Researcher: A phenylalanine on a helix, flanked by a valine and a tyrosine, marks this site on an FeS cluster biogenesis domain-containing protein from Paenibacillus. The binder is a nanobody, and each chain is numbered sequentially.

Target: MKITFSPAAIERLTSELSGQSSRLKLLYDTEGCGCVMNGVPTLLRIEQPEEGDVKAVSSPYEIWYEKRYEVFFEDELKVDYRPGTPSFILRSDNQTYTTHLLLLK

Starting nanobody: EVQLVESGGGLVQPGGSLRLSCTASGMIFGPYIIGWYRQAPGNQRELAATIASNGVPYYADSVKGRFTISRDKNTVYLQMNSLKPEDTAVYYCHLAVKNSHGGLDQYWGQGTQVTVSS

This is the structural model for those sequences.
């Protein structure tokens, strides 16, 4: 899975991470845990990946995701940001996955 | 509407084996994950094993190496070997299907009891 970022998303996300090199994880939960909405992607800052996590092909950020949920995503994803809003956008050329992609720290 | 029917639970001695099956009635459209969750009395429901529509299996650490998940058409199987008393639980079939508006449709079976006791 390849994940790219728009210039606006890079500017905002770098600011949110305070310029630190950080590992991110694309969360996707089918069980309905209280931390994320069921079936809605979310970004989480992590210290290290867990067993079952796979590294995406991504730049400039290191992104991990759970292999078991890969079936629900297309091969190429884009993270975008509309200035003046509180959240990011996760999309592909074919669809928008969410307009409320949150960064959890 | 998809319905899930489990079978194959029962009473078995430690070290024994059981094979659970779950049949999905109805048509599944789109990518999906199907598998088994289990709940022991007084505990939270936990994942045991899943298999994605692309064939990728996933196992919880507690069952890895002892359980094998497989799928044939509309039926998913859980082969449970080297059973332990701590595997005693109600096992629920679970299906998550990507729907046409970007969300997930989820379905649960009624549960089948597995008891591992001497």

Modeller: All structures and binding effects here are predictions and may be mistaken. Initially, the nanobody's P31 and I33 rest on the target's V71 and F72, while CDR3 reaches toward target Y28, T30 and G39.

Researcher: What is the expected outcome of K98→P + Q106→D in CDR3?

Modeller: Binding is likely much impaired, with no reliable pose. The lysine lies against target F72 and the glutamine hydrogen-bonds to target T30 and N38, so either replacement could remove an anchor. The start remains the baseline.

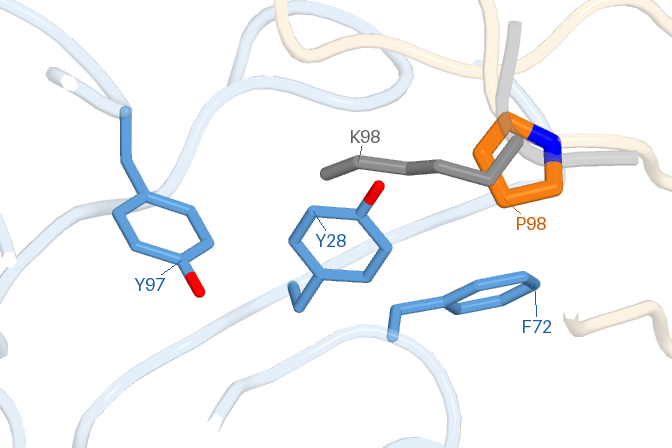
K98→P overlaid on the baseline pose near target Y28, F72 and Y97, with the old side chain gray, the new orange and the target blue. Each close-up shows one of several predicted models, with close polar atoms joined by dashes; the description keeps to bonds found in a majority of the models.

Researcher: Does A96→E, at the base of CDR3, outperform the baseline?

Modeller: Yes, in the prediction, and it becomes the baseline. Alanine touches target T30, whereas glutamate reaches Y69 and F72 and hydrogen-bonds to Y69. That added reach seems to outweigh a lost salt bridge between nanobody K64 and target E51.

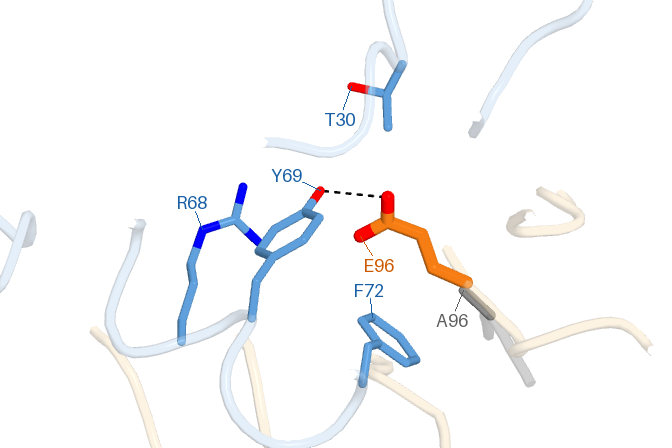
A96→E with target T30, R68, Y69 and F72.

Researcher: Would you estimate that Y32→W + G103→R strengthens, weakens or preserves binding?

Modeller: Strengthens, by this estimate, and both carry forward. Either ring at CDR1 position 32 only grazes target V71 and F72, while the CDR3 arginine reaches target V40, which glycine cannot. That suggests arginine contributes, though neither replacement is isolated.

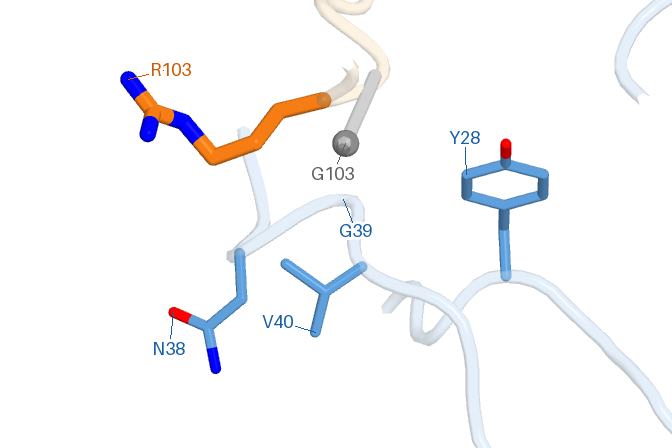
G103→R with target Y28, N38, G39 and V40.

Researcher: Does S100→A gain or lose affinity?

Modeller: Neither; predicted affinity is about the same, so serine stays. Neither side chain at this CDR3 position makes lasting target contact.

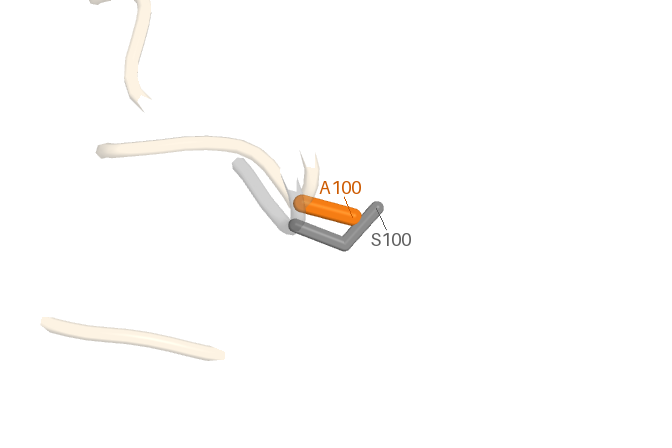
S100→A, with no target residue close enough to draw.

Researcher: Does P31→E + W32→Y + Y59→H + L104→Y do anything to binding?

Modeller: Yes, it greatly weakens predicted binding, leaving no dependable pose. Glutamate brings charge where proline covers target V71 and F72, and tyrosine may crowd leucine's place between target Y28 and F72. Positions 32 and 59 are peripheral, but blame cannot be apportioned.

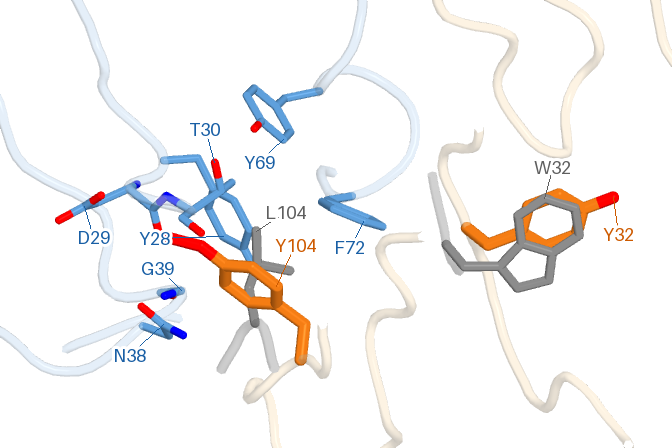
L104→Y and W32→Y, with target residues including Y28, G39 and F72.

Researcher: In the model, does F29→S + W32→Y + K98→R + R103→I tighten or loosen the complex?

Modeller: Neither; the modelled complex is about as tight, and the baseline stands. Arginine at 98 copies lysine, lying against target F72 and hydrogen-bonding to its backbone. Isoleucine at 103 touches target G39 instead of V40, and both CDR1 positions contribute little contact.

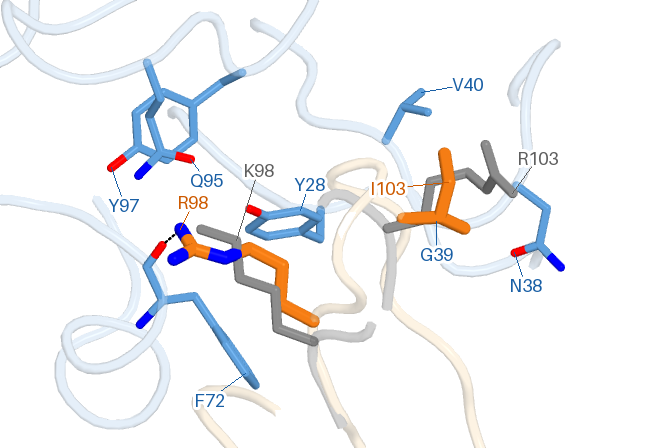
K98→R and R103→I, with target residues including G39, V40 and F72.

Researcher: What should we expect from D105→T in CDR3?

Modeller: Binding is likely comparable, so it is not kept. Neither residue engages the target steadily, and new contacts nearby, including nanobody K98 with target Y28, bring no evident benefit.

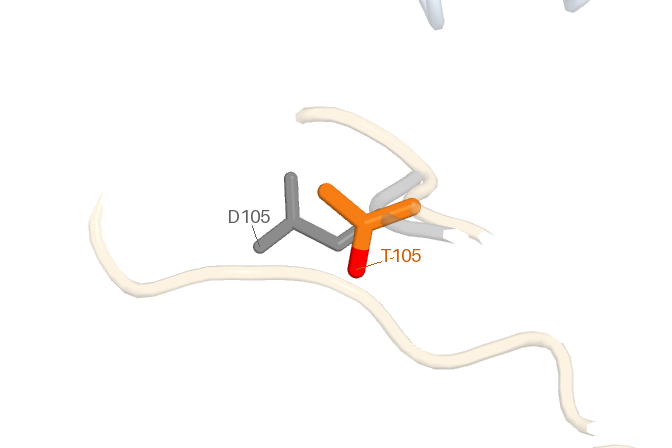
D105→T, with no target residue within drawing range.

Researcher: Does N54→R + Y58→H + G102→N + L104→N beat the baseline?

Modeller: No, it is predicted to do far worse, without a credible pose. It alters CDR2's contacts with target V71 and R68, adds a side chain near target G39, and puts a polar amide between two target rings. Any of these could be responsible.

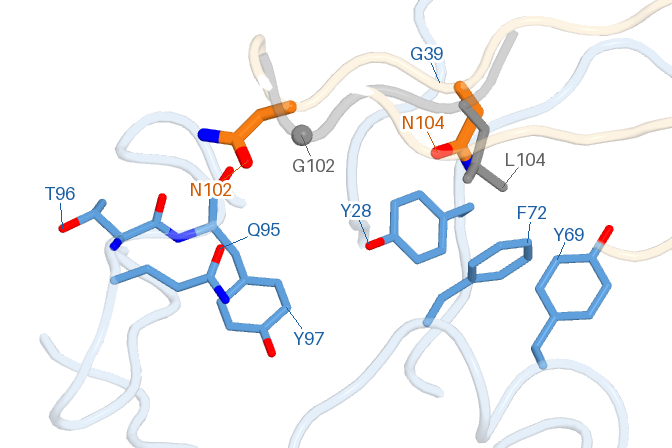
L104→N and G102→N overlaid on the baseline pose, with target residues including Y28, G39 and F72.

Researcher: What is your best estimate for Y58→E alone?

Modeller: It weakens binding severely, by this estimate, and no trustworthy pose emerges. This CDR2 tyrosine lies against target R68. Glutamate might seem a natural partner for arginine, but it sacrifices a broad packing surface and may be repelled by target E51.

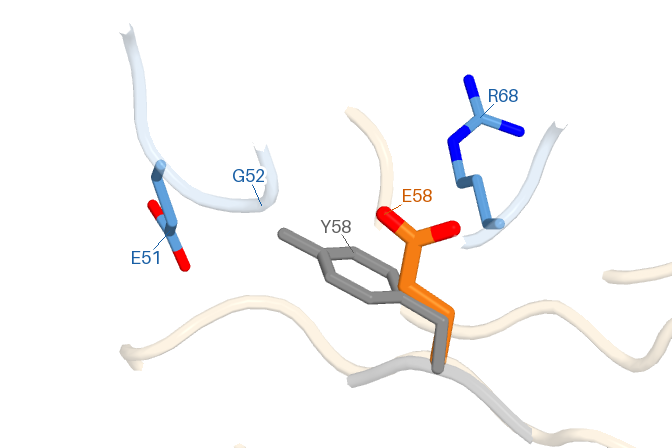
Y58→E overlaid on the baseline pose beside target E51, G52 and R68.

Researcher: Is affinity gained or lost with T50→I + N54→D + K98→H + R103→K?

Modeller: Much predicted affinity is lost, along with any convincing pose. Position 50 only brushes target R68, but aspartate brings charge beside target V71, and the CDR3 replacements change the residues meeting F72 and V40. Their effects are inseparable here.

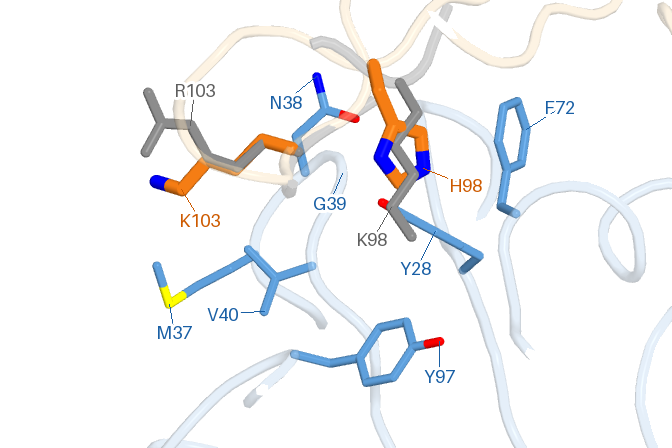
K98→H and R103→K, with target residues including Y28, V40 and F72.

Researcher: Does P31→G + L104→F affect binding at all?

Modeller: Yes, predicted binding falls sharply, and the placement is uncertain. Glycine removes proline's rigidity and its packing on target V71 and F72. Phenylalanine stays hydrophobic but may be too bulky between target Y28 and F72. Either could suffice.

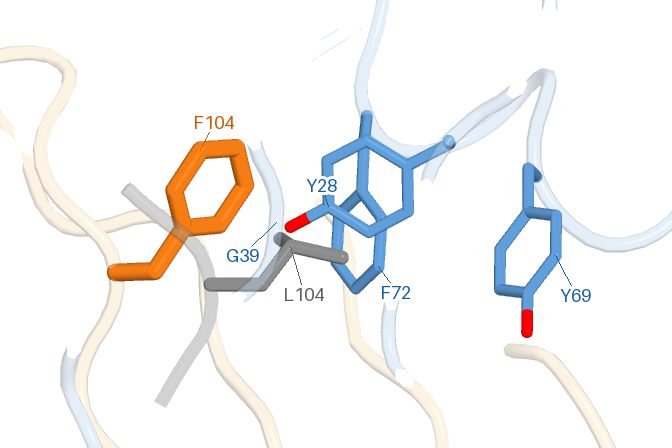
L104→F with target Y28, G39, Y69 and F72.

Researcher: Does K98→G tighten or loosen the modelled complex?

Modeller: It loosens it in the model, so lysine stays. Glycine scarcely reaches target F72, losing both the packing and the hydrogen bond to its backbone. A side chain evidently helps here.

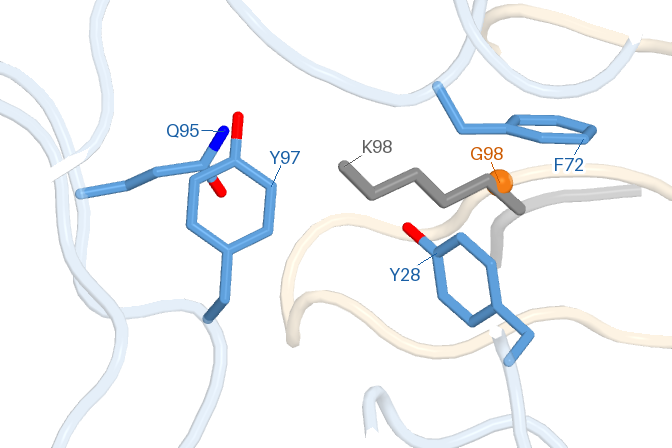
K98→G with target Y28, F72, Q95 and Y97.

Researcher: And the expected outcome of K98→H?

Modeller: Binding is likely much impaired, with no settled pose. Lysine and arginine both lie along target F72, so perhaps a short, rigid ring fits poorly where a flexible chain can adapt. This replacement could alone account for the earlier combination containing it.

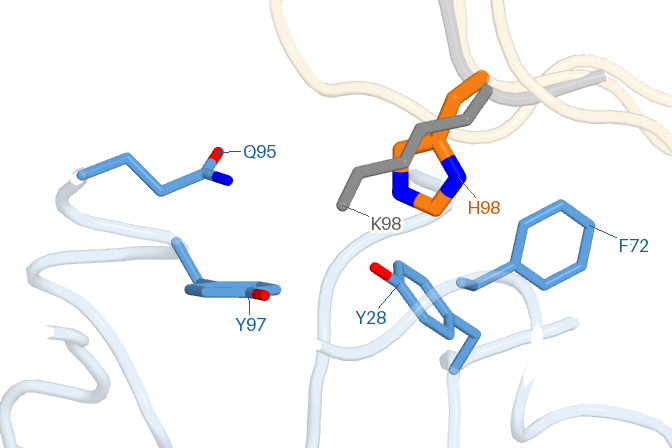
K98→H overlaid on the baseline pose near target Y28, F72, Q95 and Y97.

Researcher: Does E96→F + R103→T outperform the baseline?

Modeller: No, it underperforms in the prediction. In the current baseline, glutamate forms a salt bridge with target R68 besides its hydrogen bond to Y69. Phenylalanine trades both for packing on T30 and F72, and nanobody Y37 and L47 also lose R68. That network probably matters, although position 103 also shifts from target V40 to N38.

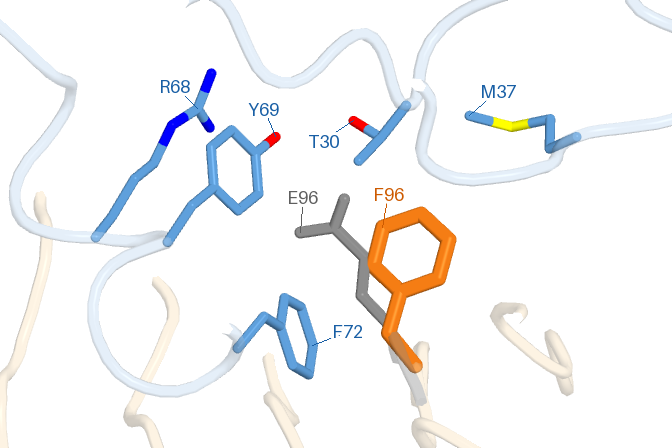
E96→F with target T30, M37, R68, Y69 and F72.

Researcher: How do you estimate V56→A + K98→L + H101→N + D105→T affects binding?

Modeller: It strengthens it, by this estimate, and all four enter the baseline. Leucine gives up the hydrogen bond to target F72 but packs against both Y28 and F72, while nanobody Q106 gains a hydrogen bond to target T30. The other three positions make no lasting contact, so leucine is a plausible but unproven cause.

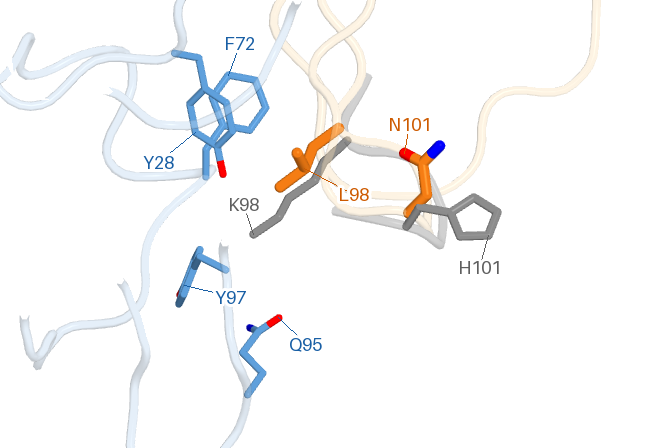
K98→L and H101→N with target Y28, F72, Q95 and Y97.

Researcher: Does N54→G + Y58→F + R103→H + L104→M gain or lose affinity?

Modeller: It is predicted to lose a great deal, with no reliable pose. All four alter contacts: 54 with target V71, 58 with G52 and R68, 103 now with M37 and the N38 backbone, and 104 with Y28 and F72. Even the conservative-looking replacements cannot be cleared.

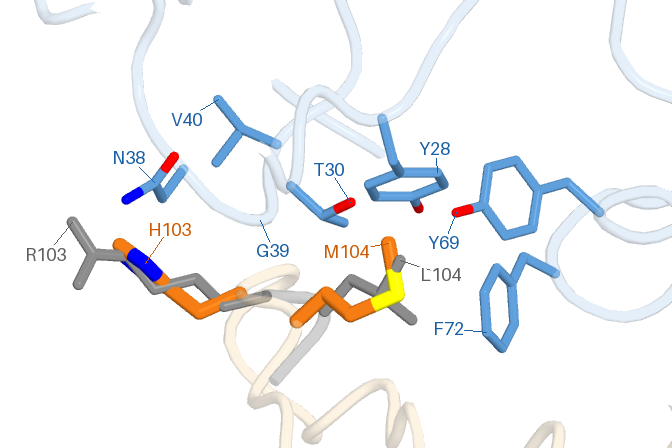
L104→M and R103→H, with target residues including Y28, N38 and F72.

Researcher: Does Y58→N + E96→I + L104→W + Q106→N change binding?

Modeller: Yes, the expected binding is far weaker, and no pose is convincing. It removes both the ring and the charge meeting target R68, enlarges the residue beside Y28 and F72, and shortens the amide reaching T30. No single cause can be identified.

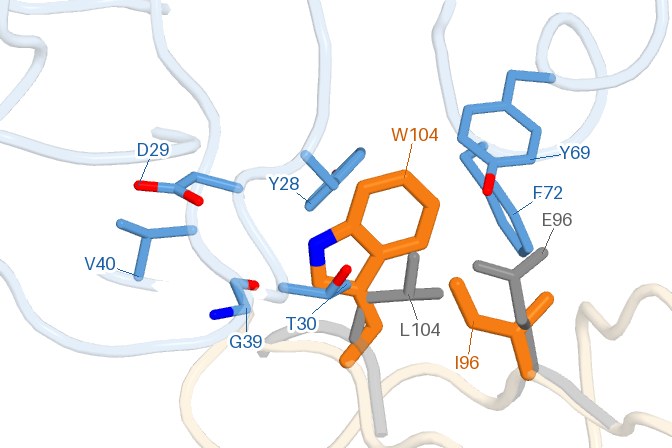
L104→W and E96→I overlaid on the baseline pose, with target residues including Y28, Y69 and F72.

Researcher: In the model, does L104→Q tighten or loosen the complex?

Modeller: It loosens the modelled complex greatly, so leucine stays. Glutamine keeps the backbone hydrogen bond to target G39 and still touches Y28, but loses T30 and F72. Nanobody R103 and Q106 also lose their hydrogen bonds. Leucine's nonpolar branch apparently seats this whole stretch of CDR3.

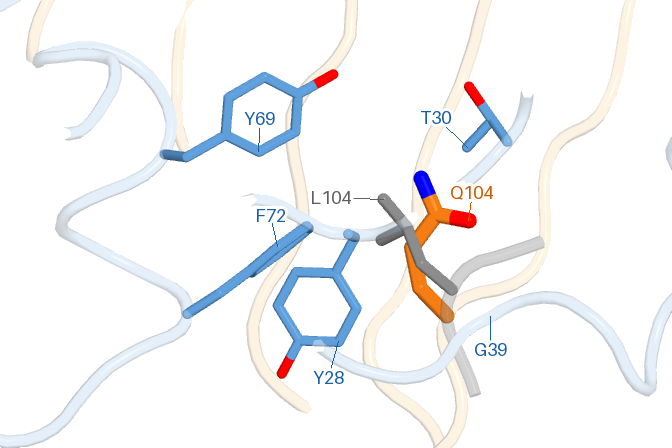
L104→Q with target Y28, T30, G39, Y69 and F72.

Researcher: Which candidate is best overall?

Modeller: The one carrying Y32→W + V56→A + A96→E + K98→L + H101→N + G103→R + D105→T. It is predicted to bind far better than the start, with moderate confidence in the interface.

Final nanobody: EVQLVESGGGLVQPGGSLRLSCTASGMIFGPWIIGWYRQAPGNQRELAATIASNGAPYYADSVKGRFTISRDKNTVYLQMNSLKPEDTAVYYCHLEVLNSNGRLTQYWGQGTQVTVSS

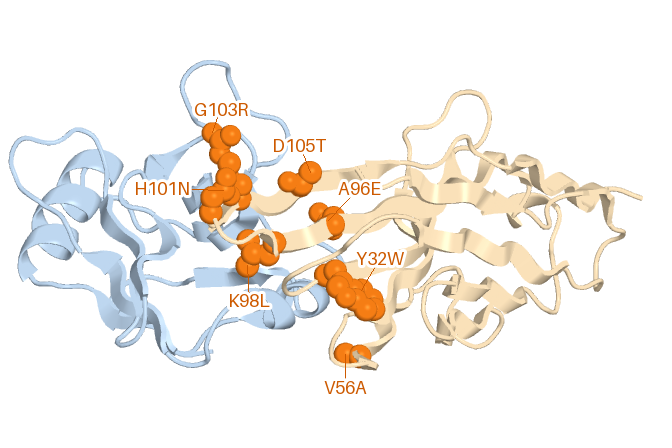
The whole final complex, target pale blue and nanobody pale orange, with side chains that differ from the start as orange spheres.

Researcher: What does this target want from a binder?

Modeller: The predictions favor nonpolar cover for the target's Y28, V71 and F72: leucine at nanobody 104 and leucine or a long flexible chain at 98, supported by P31 and I33. Around target R68 and Y69, they favor glutamate at 96 and tyrosine at 58. Nanobody R103 and Q106 add hydrogen bonds to the target's N38 backbone and T30, though their individual worth is unsettled, and positions 100 and 105 appear tolerant.

Avoid glycine or histidine at 98, glutamate at 58 and glutamine at 104. Every other candidate replacing L104 also fares far worse in the predictions, though always alongside further replacements.